Interviewer: The target is a methyltransferase family protein from Actinomycetes, possibly one domain of it, and the binder is a minibinder of 91 residues.
Target sequence: MTHTFDEAYWEAHWGSAEGGGMPPHPALDTELSSLTPGTALDAGSGEGAEALWLATRDWEVTAVDISAEALRRAASRAPTDVRSVRWIEADLTRWEPETTYDLVTTFYAHPTIPQVEFYRRISRWVTPGGALFIVGHAHGAPHGGHGHHPAQATASPESVRAMLDDTEWDLRTAETRTRHARGMTLNDIVIRAHRLP
Starting binder sequence: QTLMIIKISFEGDPDVRFRIAITKDGVKVLEEPGSSDINEFLFIFANPEDGTYDVKAELTNLKDGSSDTKALEATVDNSEDEVTVEIELSA
Every structure and every binding result we discuss is computed by a model; none has been measured. The first edit is binder Ile38 to Phe. How does it compare with the starting design, the first incumbent?

Designer: It is predicted to be tolerated, with no clear change in affinity, so the incumbent stays. Residue 38 sits in a loop, where the isoleucine makes only slight contact with the target's Arg94. The phenylalanine lies against the target's Ala90, Arg94 and Trp95. That is more contact for no predicted gain, and the contacts don't say why.

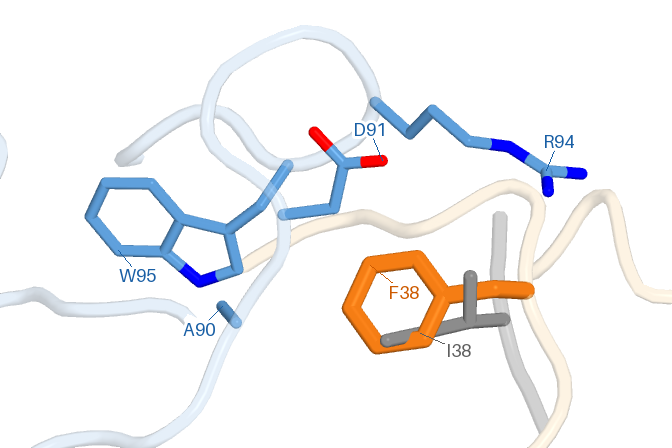
Binder Ile38 to Phe beside target residues Ala90, Asp91, Arg94 and Trp95, with the old side chain in gray, the new one in orange and the target in blue. Throughout, dashed lines are the polar contacts of just the one model drawn; the text follows the consensus of the predictions, so the two can differ.

Interviewer: Next, on the same incumbent, Ser35 to Val, in strand 3 of the binder. What happens?

Designer: Predicted affinity stays about level, and the edit is not carried forward. The serine only grazes the target's Trp95, Glu96 and Glu98. With valine, the backbone at 35 pairs with the backbone of the target's Glu96. Elsewhere, binder Gln1 hydrogen-bonds to the backbone of Ser76, Arg17 forms a salt bridge with Glu98, and Phe18 rests on Trp95. Those look like gains, yet the prediction doesn't reward them, and the contacts leave that unexplained.

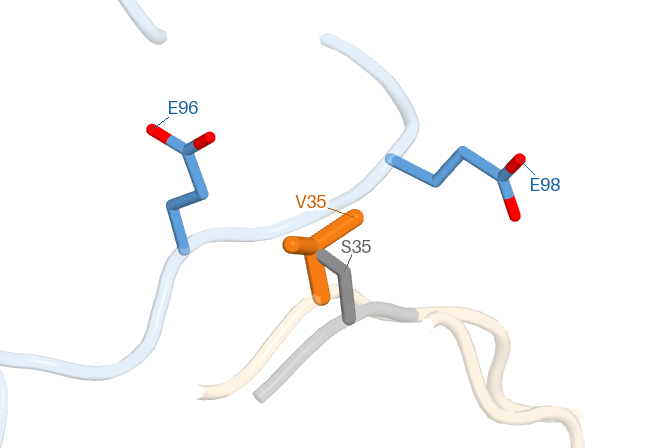
Binder Ser35 to Val beside the target's Glu96 and Glu98.

Interviewer: Back to the loop at position 38, this time with Ile38 to Gln. How does that design fare?

Designer: Predicted affinity rises by a large margin, and this design becomes the incumbent. The glutamine lies against the target's Ala90, Asp91 and Arg94, and its side chain hydrogen-bonds to the backbone of Asp91. Binder Phe18 now meets Trp95, and Ser35 bonds to Glu96 through both backbone and side chain. A likely reason is that a polar side chain can satisfy this polar edge in a way that isoleucine and phenylalanine cannot.

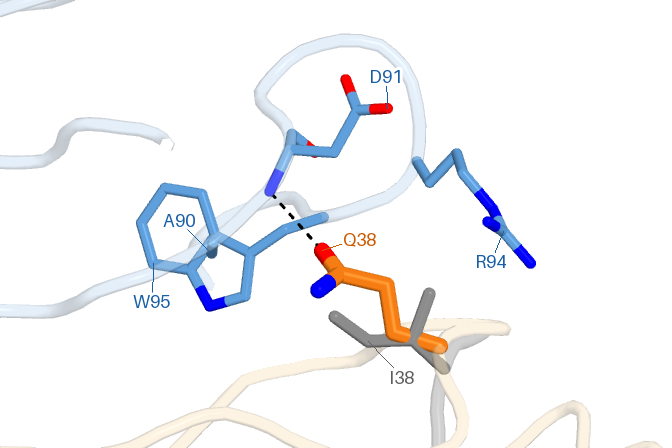
Binder Ile38 to Gln beside the target's Ala90, Asp91, Arg94 and Trp95.

Interviewer: With Gln38 in place, the next edit is Gly34 to Pro, in strand 3. What is the result?

Designer: It is predicted to be badly damaging, so Gly34 stays. The glycine has only faint contact with the target's Glu96 and Glu98, and the proline has only faint contact with Trp95. The larger losses are around it: Arg17 no longer rests on Glu98, Phe18 leaves Trp95, and Glu32 loses its salt bridge with Arg86. Proline is rigid and has no backbone N-H to offer, so it may well disturb the strand that holds these neighbors.

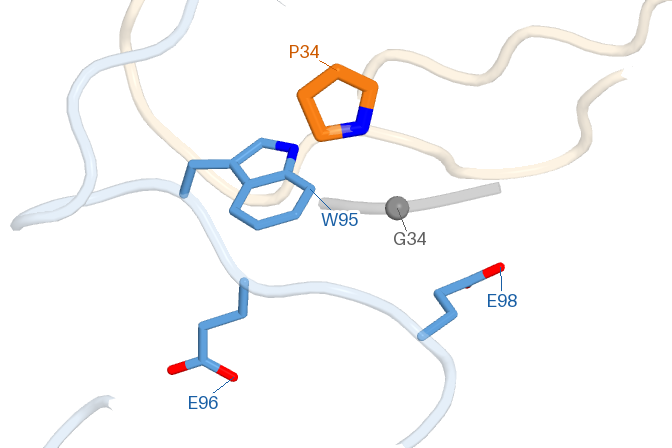
Binder Gly34 to Pro beside the target's Trp95, Glu96 and Glu98.

Interviewer: Then Leu42 to Glu, in strand 4. Where does predicted affinity go?

Designer: It falls steeply, and the incumbent holds. Leu42 pairs backbone to backbone with the target's Glu89 and also lies against that residue. For the glutamate version the model gives no placement it can be trusted on, so the new contacts can't be described. The plausible problem is charge: the edit puts a second negative group where the target already has Glu89.

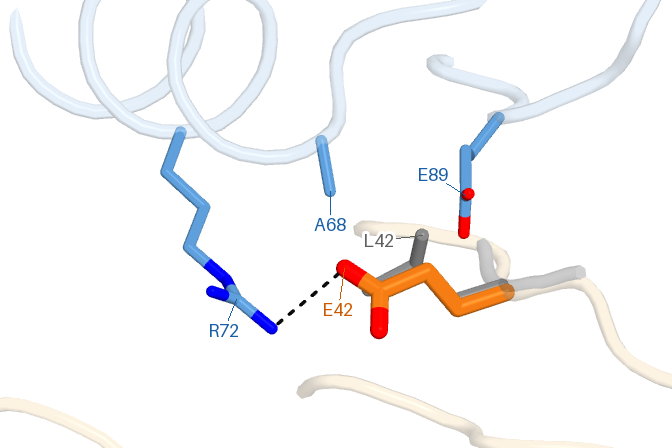
Binder Leu42 to Glu, with the target's Ala68, Arg72 and Glu89.

Interviewer: A smaller change in the same strand: Ala46 to Val. Does the design keep its affinity?

Designer: No, the edit is predicted to be strongly damaging and is dropped. Both the alanine and the valine sit against the target's Ala75, so the listed contacts don't account for the fall. Valine is bulkier, and one possibility is that this spot has little room for the extra size.

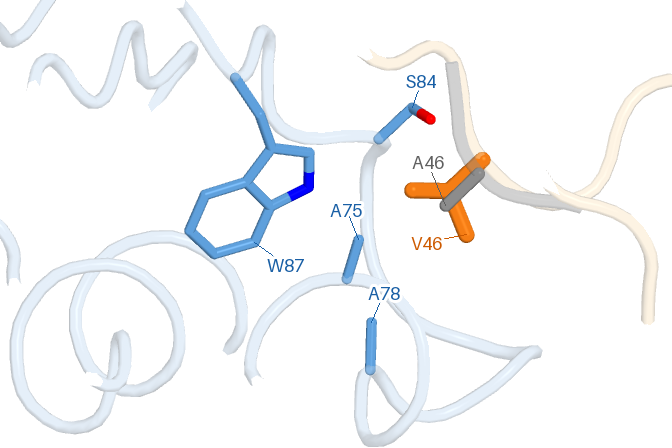
Binder Ala46 to Val beside the target's Ala75, Ala78, Ser84 and Trp87.

Interviewer: Now Glu82 to Ala, in strand 7. What does the prediction say?

Designer: Predicted affinity falls by a large margin, and Glu82 is kept. The glutamate forms a salt bridge with the target's Arg72, while the alanine has no lasting contact with the target at all. Farther away, Ser35 loses its hydrogen bonds to Glu96, and Ser36 comes away from Trp95. The simplest inference is that Arg72 needs a negative partner, which alanine cannot be.

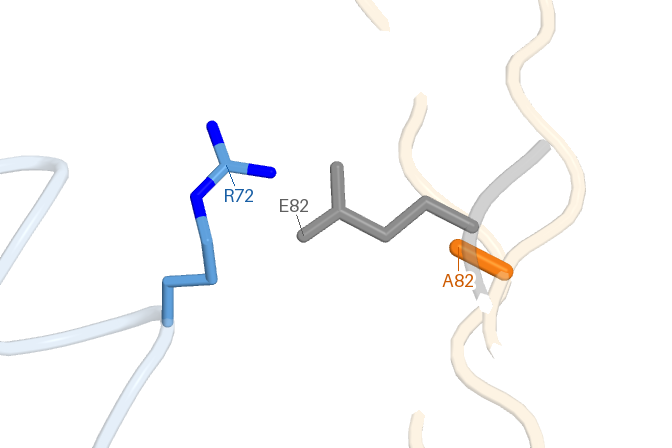
Binder Glu82 to Ala beside the target's Arg72.

Interviewer: The next edit is Phe41 to Met, in strand 4. How does it compare with the incumbent?

Designer: It is predicted to be highly advantageous, and Met41 joins Gln38 in the new incumbent. Phe41 has only a light touch on the target's Glu89, whereas Met41 rests against Trp95. The side chain of Ser35 gives up its hydrogen bond to Glu96, which evidently doesn't cancel the predicted gain. Methionine is nonpolar and slender, which probably suits the broad aromatic face of Trp95.

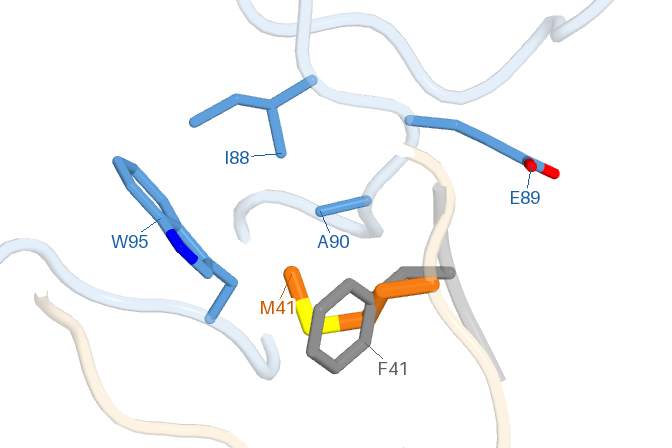
Binder Phe41 to Met beside the target's Ile88, Glu89, Ala90 and Trp95.

Interviewer: Next comes Glu32 to Arg, in strand 3. What does reversing the charge do?

Designer: It is predicted to be severely damaging, and the incumbent is unchanged. Glu32 forms a salt bridge with the target's Arg86 and lies against Ile88. Arg32 still touches both, but it now brings a positive charge up to another one, and that repulsion is the likely cause. In the same model Arg17 loses its salt bridge with Glu98, while the backbone of Asn47 gains a hydrogen bond to Arg83.

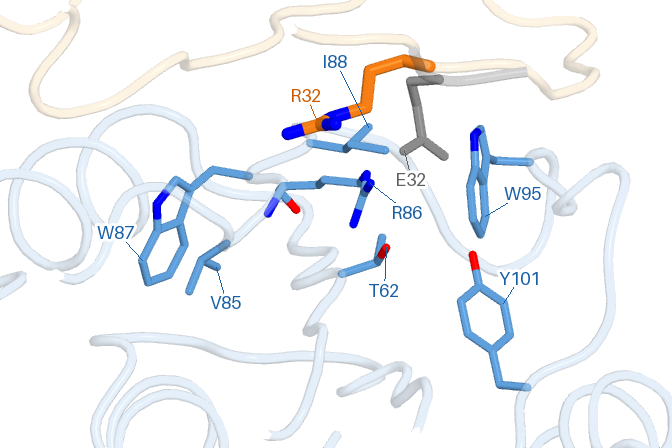
Binder Glu32 to Arg, with Arg86, Ile88, Trp95 and nearby target residues.

Interviewer: Arg17 to Gln, in strand 2, removes a charge. Is that a problem?

Designer: It is predicted to be tolerated, with affinity about the same, and Arg17 remains. The arginine lies along the target's Glu98 and forms a salt bridge with it. The glutamine replaces that with a hydrogen bond to the same residue. It seems that a polar partner for Glu98 is enough here, charged or not.

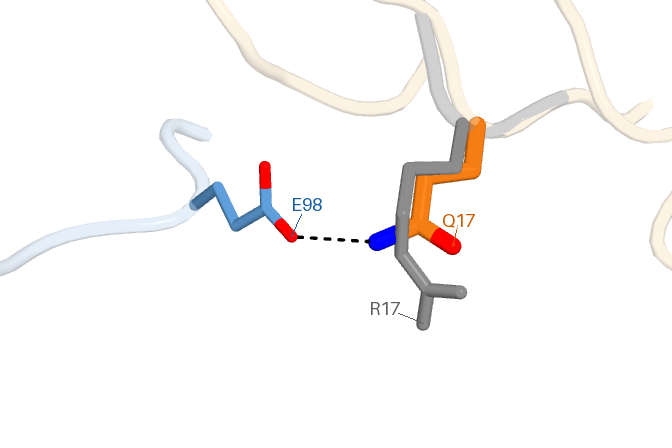
Binder Arg17 to Gln beside the target's Glu98.

Interviewer: What about Ile5 to Leu, in strand 1?

Designer: There is no clear change in predicted affinity, so Ile5 stays. The isoleucine rests on the target's Arg72, and the leucine scarcely reaches it. Elsewhere, the backbone of Asn47 picks up a hydrogen bond to Arg83. The two side chains are equal in size and both nonpolar, which fits a neutral result.

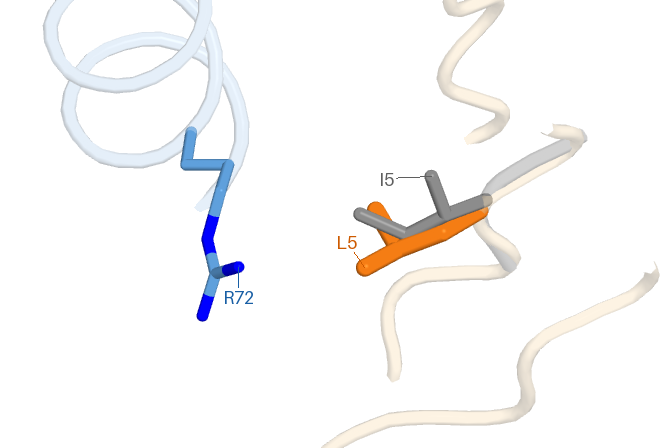
Binder Ile5 to Leu beside the target's Arg72.

Interviewer: At the very start of the chain, Gln1 to Asn. Does the shorter side chain matter?

Designer: Not noticeably: predicted affinity holds steady, and Gln1 is kept. The glutamine side chain hydrogen-bonds to the backbone of the target's Ser76 and Ala78, while the asparagine keeps only the bond to Ser76. The group is the same but the reach is shorter, and losing one bond at this end of the binder appears to cost little.

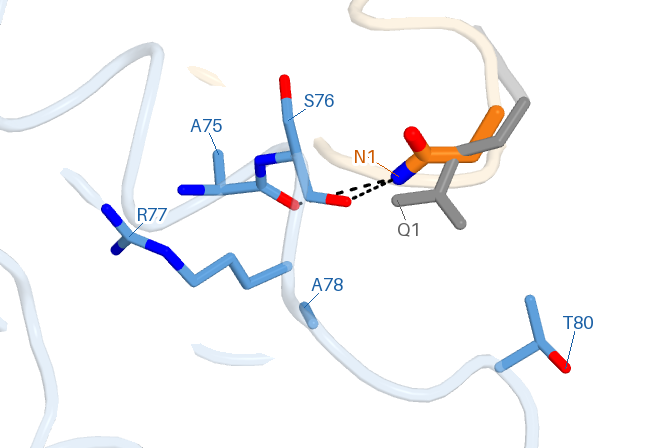
Binder Gln1 to Asn beside the target's Ala75, Ser76, Arg77, Ala78 and Thr80.

Interviewer: Position 32 comes up again, now with Glu32 to Phe. What happens this time?

Designer: Predicted affinity rises, by a clear but not a large margin, and Phe32 is carried forward with Gln38 and Met41. The salt bridge to the target's Arg86 is gone, but the phenylalanine lies against both Arg86 and Ile88. Leu30 also meets Ser84 and Ile44 meets Ala75, though Lys7 now sits near the like-charged Arg72. An aromatic ring can contact both an arginine and a nonpolar isoleucine without the repulsion Arg32 would bring, which may be why it suits this site.

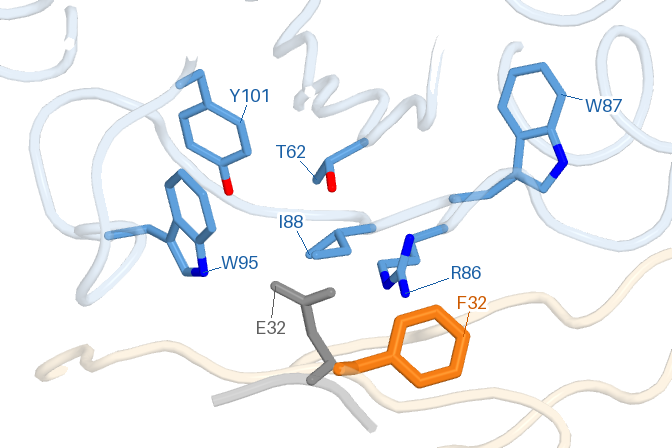
Binder Glu32 to Phe, with Arg86, Ile88, Trp95 and nearby target residues.

Interviewer: On that design, Pro48 to Tyr, in a loop. How does it do?

Designer: Predicted affinity drops a long way, and Pro48 stays. The proline only brushes the target's Arg83, while the tyrosine rests on Ser84. Other contacts shift both ways. Phe32 reaches Thr62 and Trp95, Asp37 gains a backbone pairing with Arg94, and Lys7 moves away from Arg72. Against that, Leu30 leaves Ser84 and the backbone of Glu31 loses its hydrogen bond to Arg86. This mixed picture doesn't explain so large a fall.

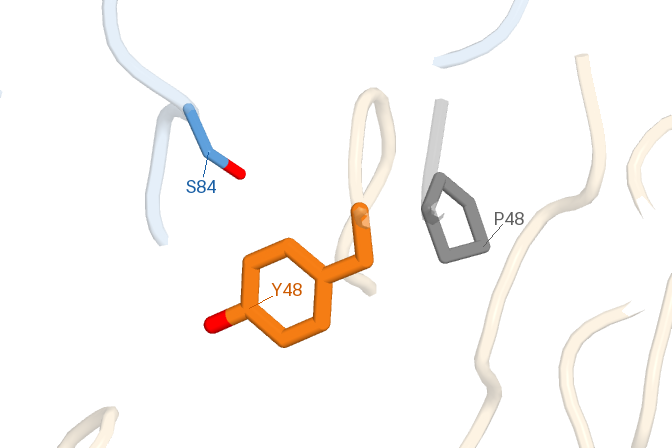
Binder Pro48 to Tyr beside the target's Ser84.

Interviewer: Then Leu3 to Ile, in strand 1. Any difference?

Designer: None that stands out; the edit is predicted to be tolerated, and Leu3 remains. Both side chains lie against the target's Arg72 and Ala75, and with isoleucine at 3, Ile5 also rests on Arg72. Swapping one nonpolar side chain for another of equal size would be expected to change little.

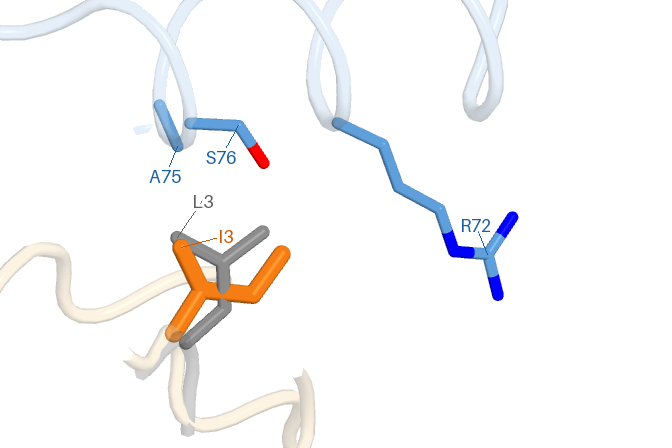
Binder Leu3 to Ile beside the target's Arg72, Ala75 and Ser76.

Interviewer: And Asn47 to Lys, in the loop after strand 4?

Designer: Predicted affinity is about the same, so Asn47 is kept. The asparagine side chain hydrogen-bonds to the backbone of the target's Ala78, Pro79 and Val82, and it lies against Thr80. The lysine bonds instead to the backbone of Ser76 and Ala78 and rests on Ser76. In both cases the binder's own backbone at 47 holds Arg83. Both side chains are polar and can hydrogen-bond, so one set of bonds may roughly stand in for the other.

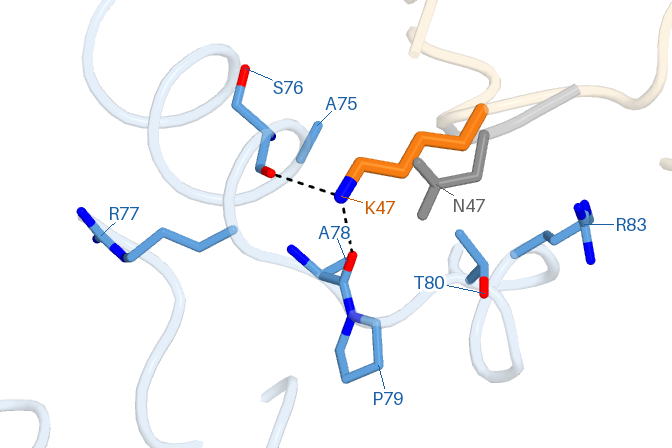
Binder Asn47 to Lys beside the target's Ser76, Ala78, Thr80, Arg83 and nearby residues.

Interviewer: Which design ends up as the overall best?

Designer: The one carrying Gln38, Met41 and Phe32. Its predicted affinity is far above that of the starting design, and the model is confident of its interface.
Final binder sequence: QTLMIIKISFEGDPDVRFRIAITKDGVKVLEFPGSSDQNEMLFIFANPEDGTYDVKAELTNLKDGSSDTKALEATVDNSEDEVTVEIELSA

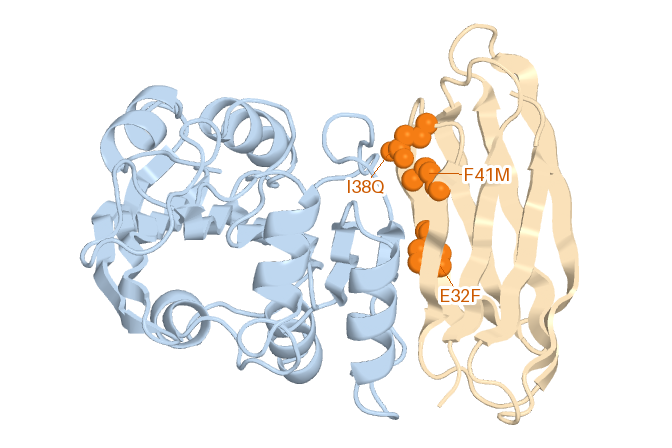
The whole final complex, with the target in pale blue, the binder in pale orange and the side chains that differ from the start as orange spheres.

Interviewer: So what does this target want from a binder?

Designer: The predictions favor a binder that lays strands 3 and 4 along the target's stretch from Arg86 to Glu98. Backbone pairing runs through binder Ser35 to Glu96, Leu42 to Glu89 and Ile44 to Trp87. Next to that, the side chains need to match their neighbors.

At 38, a polar glutamine is favored over isoleucine, while phenylalanine brings no clear gain. At 41, methionine against Trp95 is favored over phenylalanine. At 32, beside Arg86 and Ile88, phenylalanine is favored over glutamate, and arginine is to be avoided. Glu82 should stay as a negative partner for Arg72.

Some positions look restrictive. The predictions favor keeping Gly34, Ala46 and Pro48, and keeping Leu42 rather than placing a negative charge beside Glu89. Only one replacement was tried at each, so other side chains remain open questions.

Others are more forgiving. Position 17 accepts arginine or glutamine opposite Glu98, position 47 accepts asparagine or lysine, and position 1 accepts glutamine or asparagine. Leucine and isoleucine are interchangeable at 3 and at 5, and valine is tolerated at 35.

Asp37, which forms a salt bridge with Arg94, was never varied, so its importance is only inferred. The broader lesson is that more contact does not guarantee a better prediction: Phe38 and Tyr48 both add some, and neither improves the design.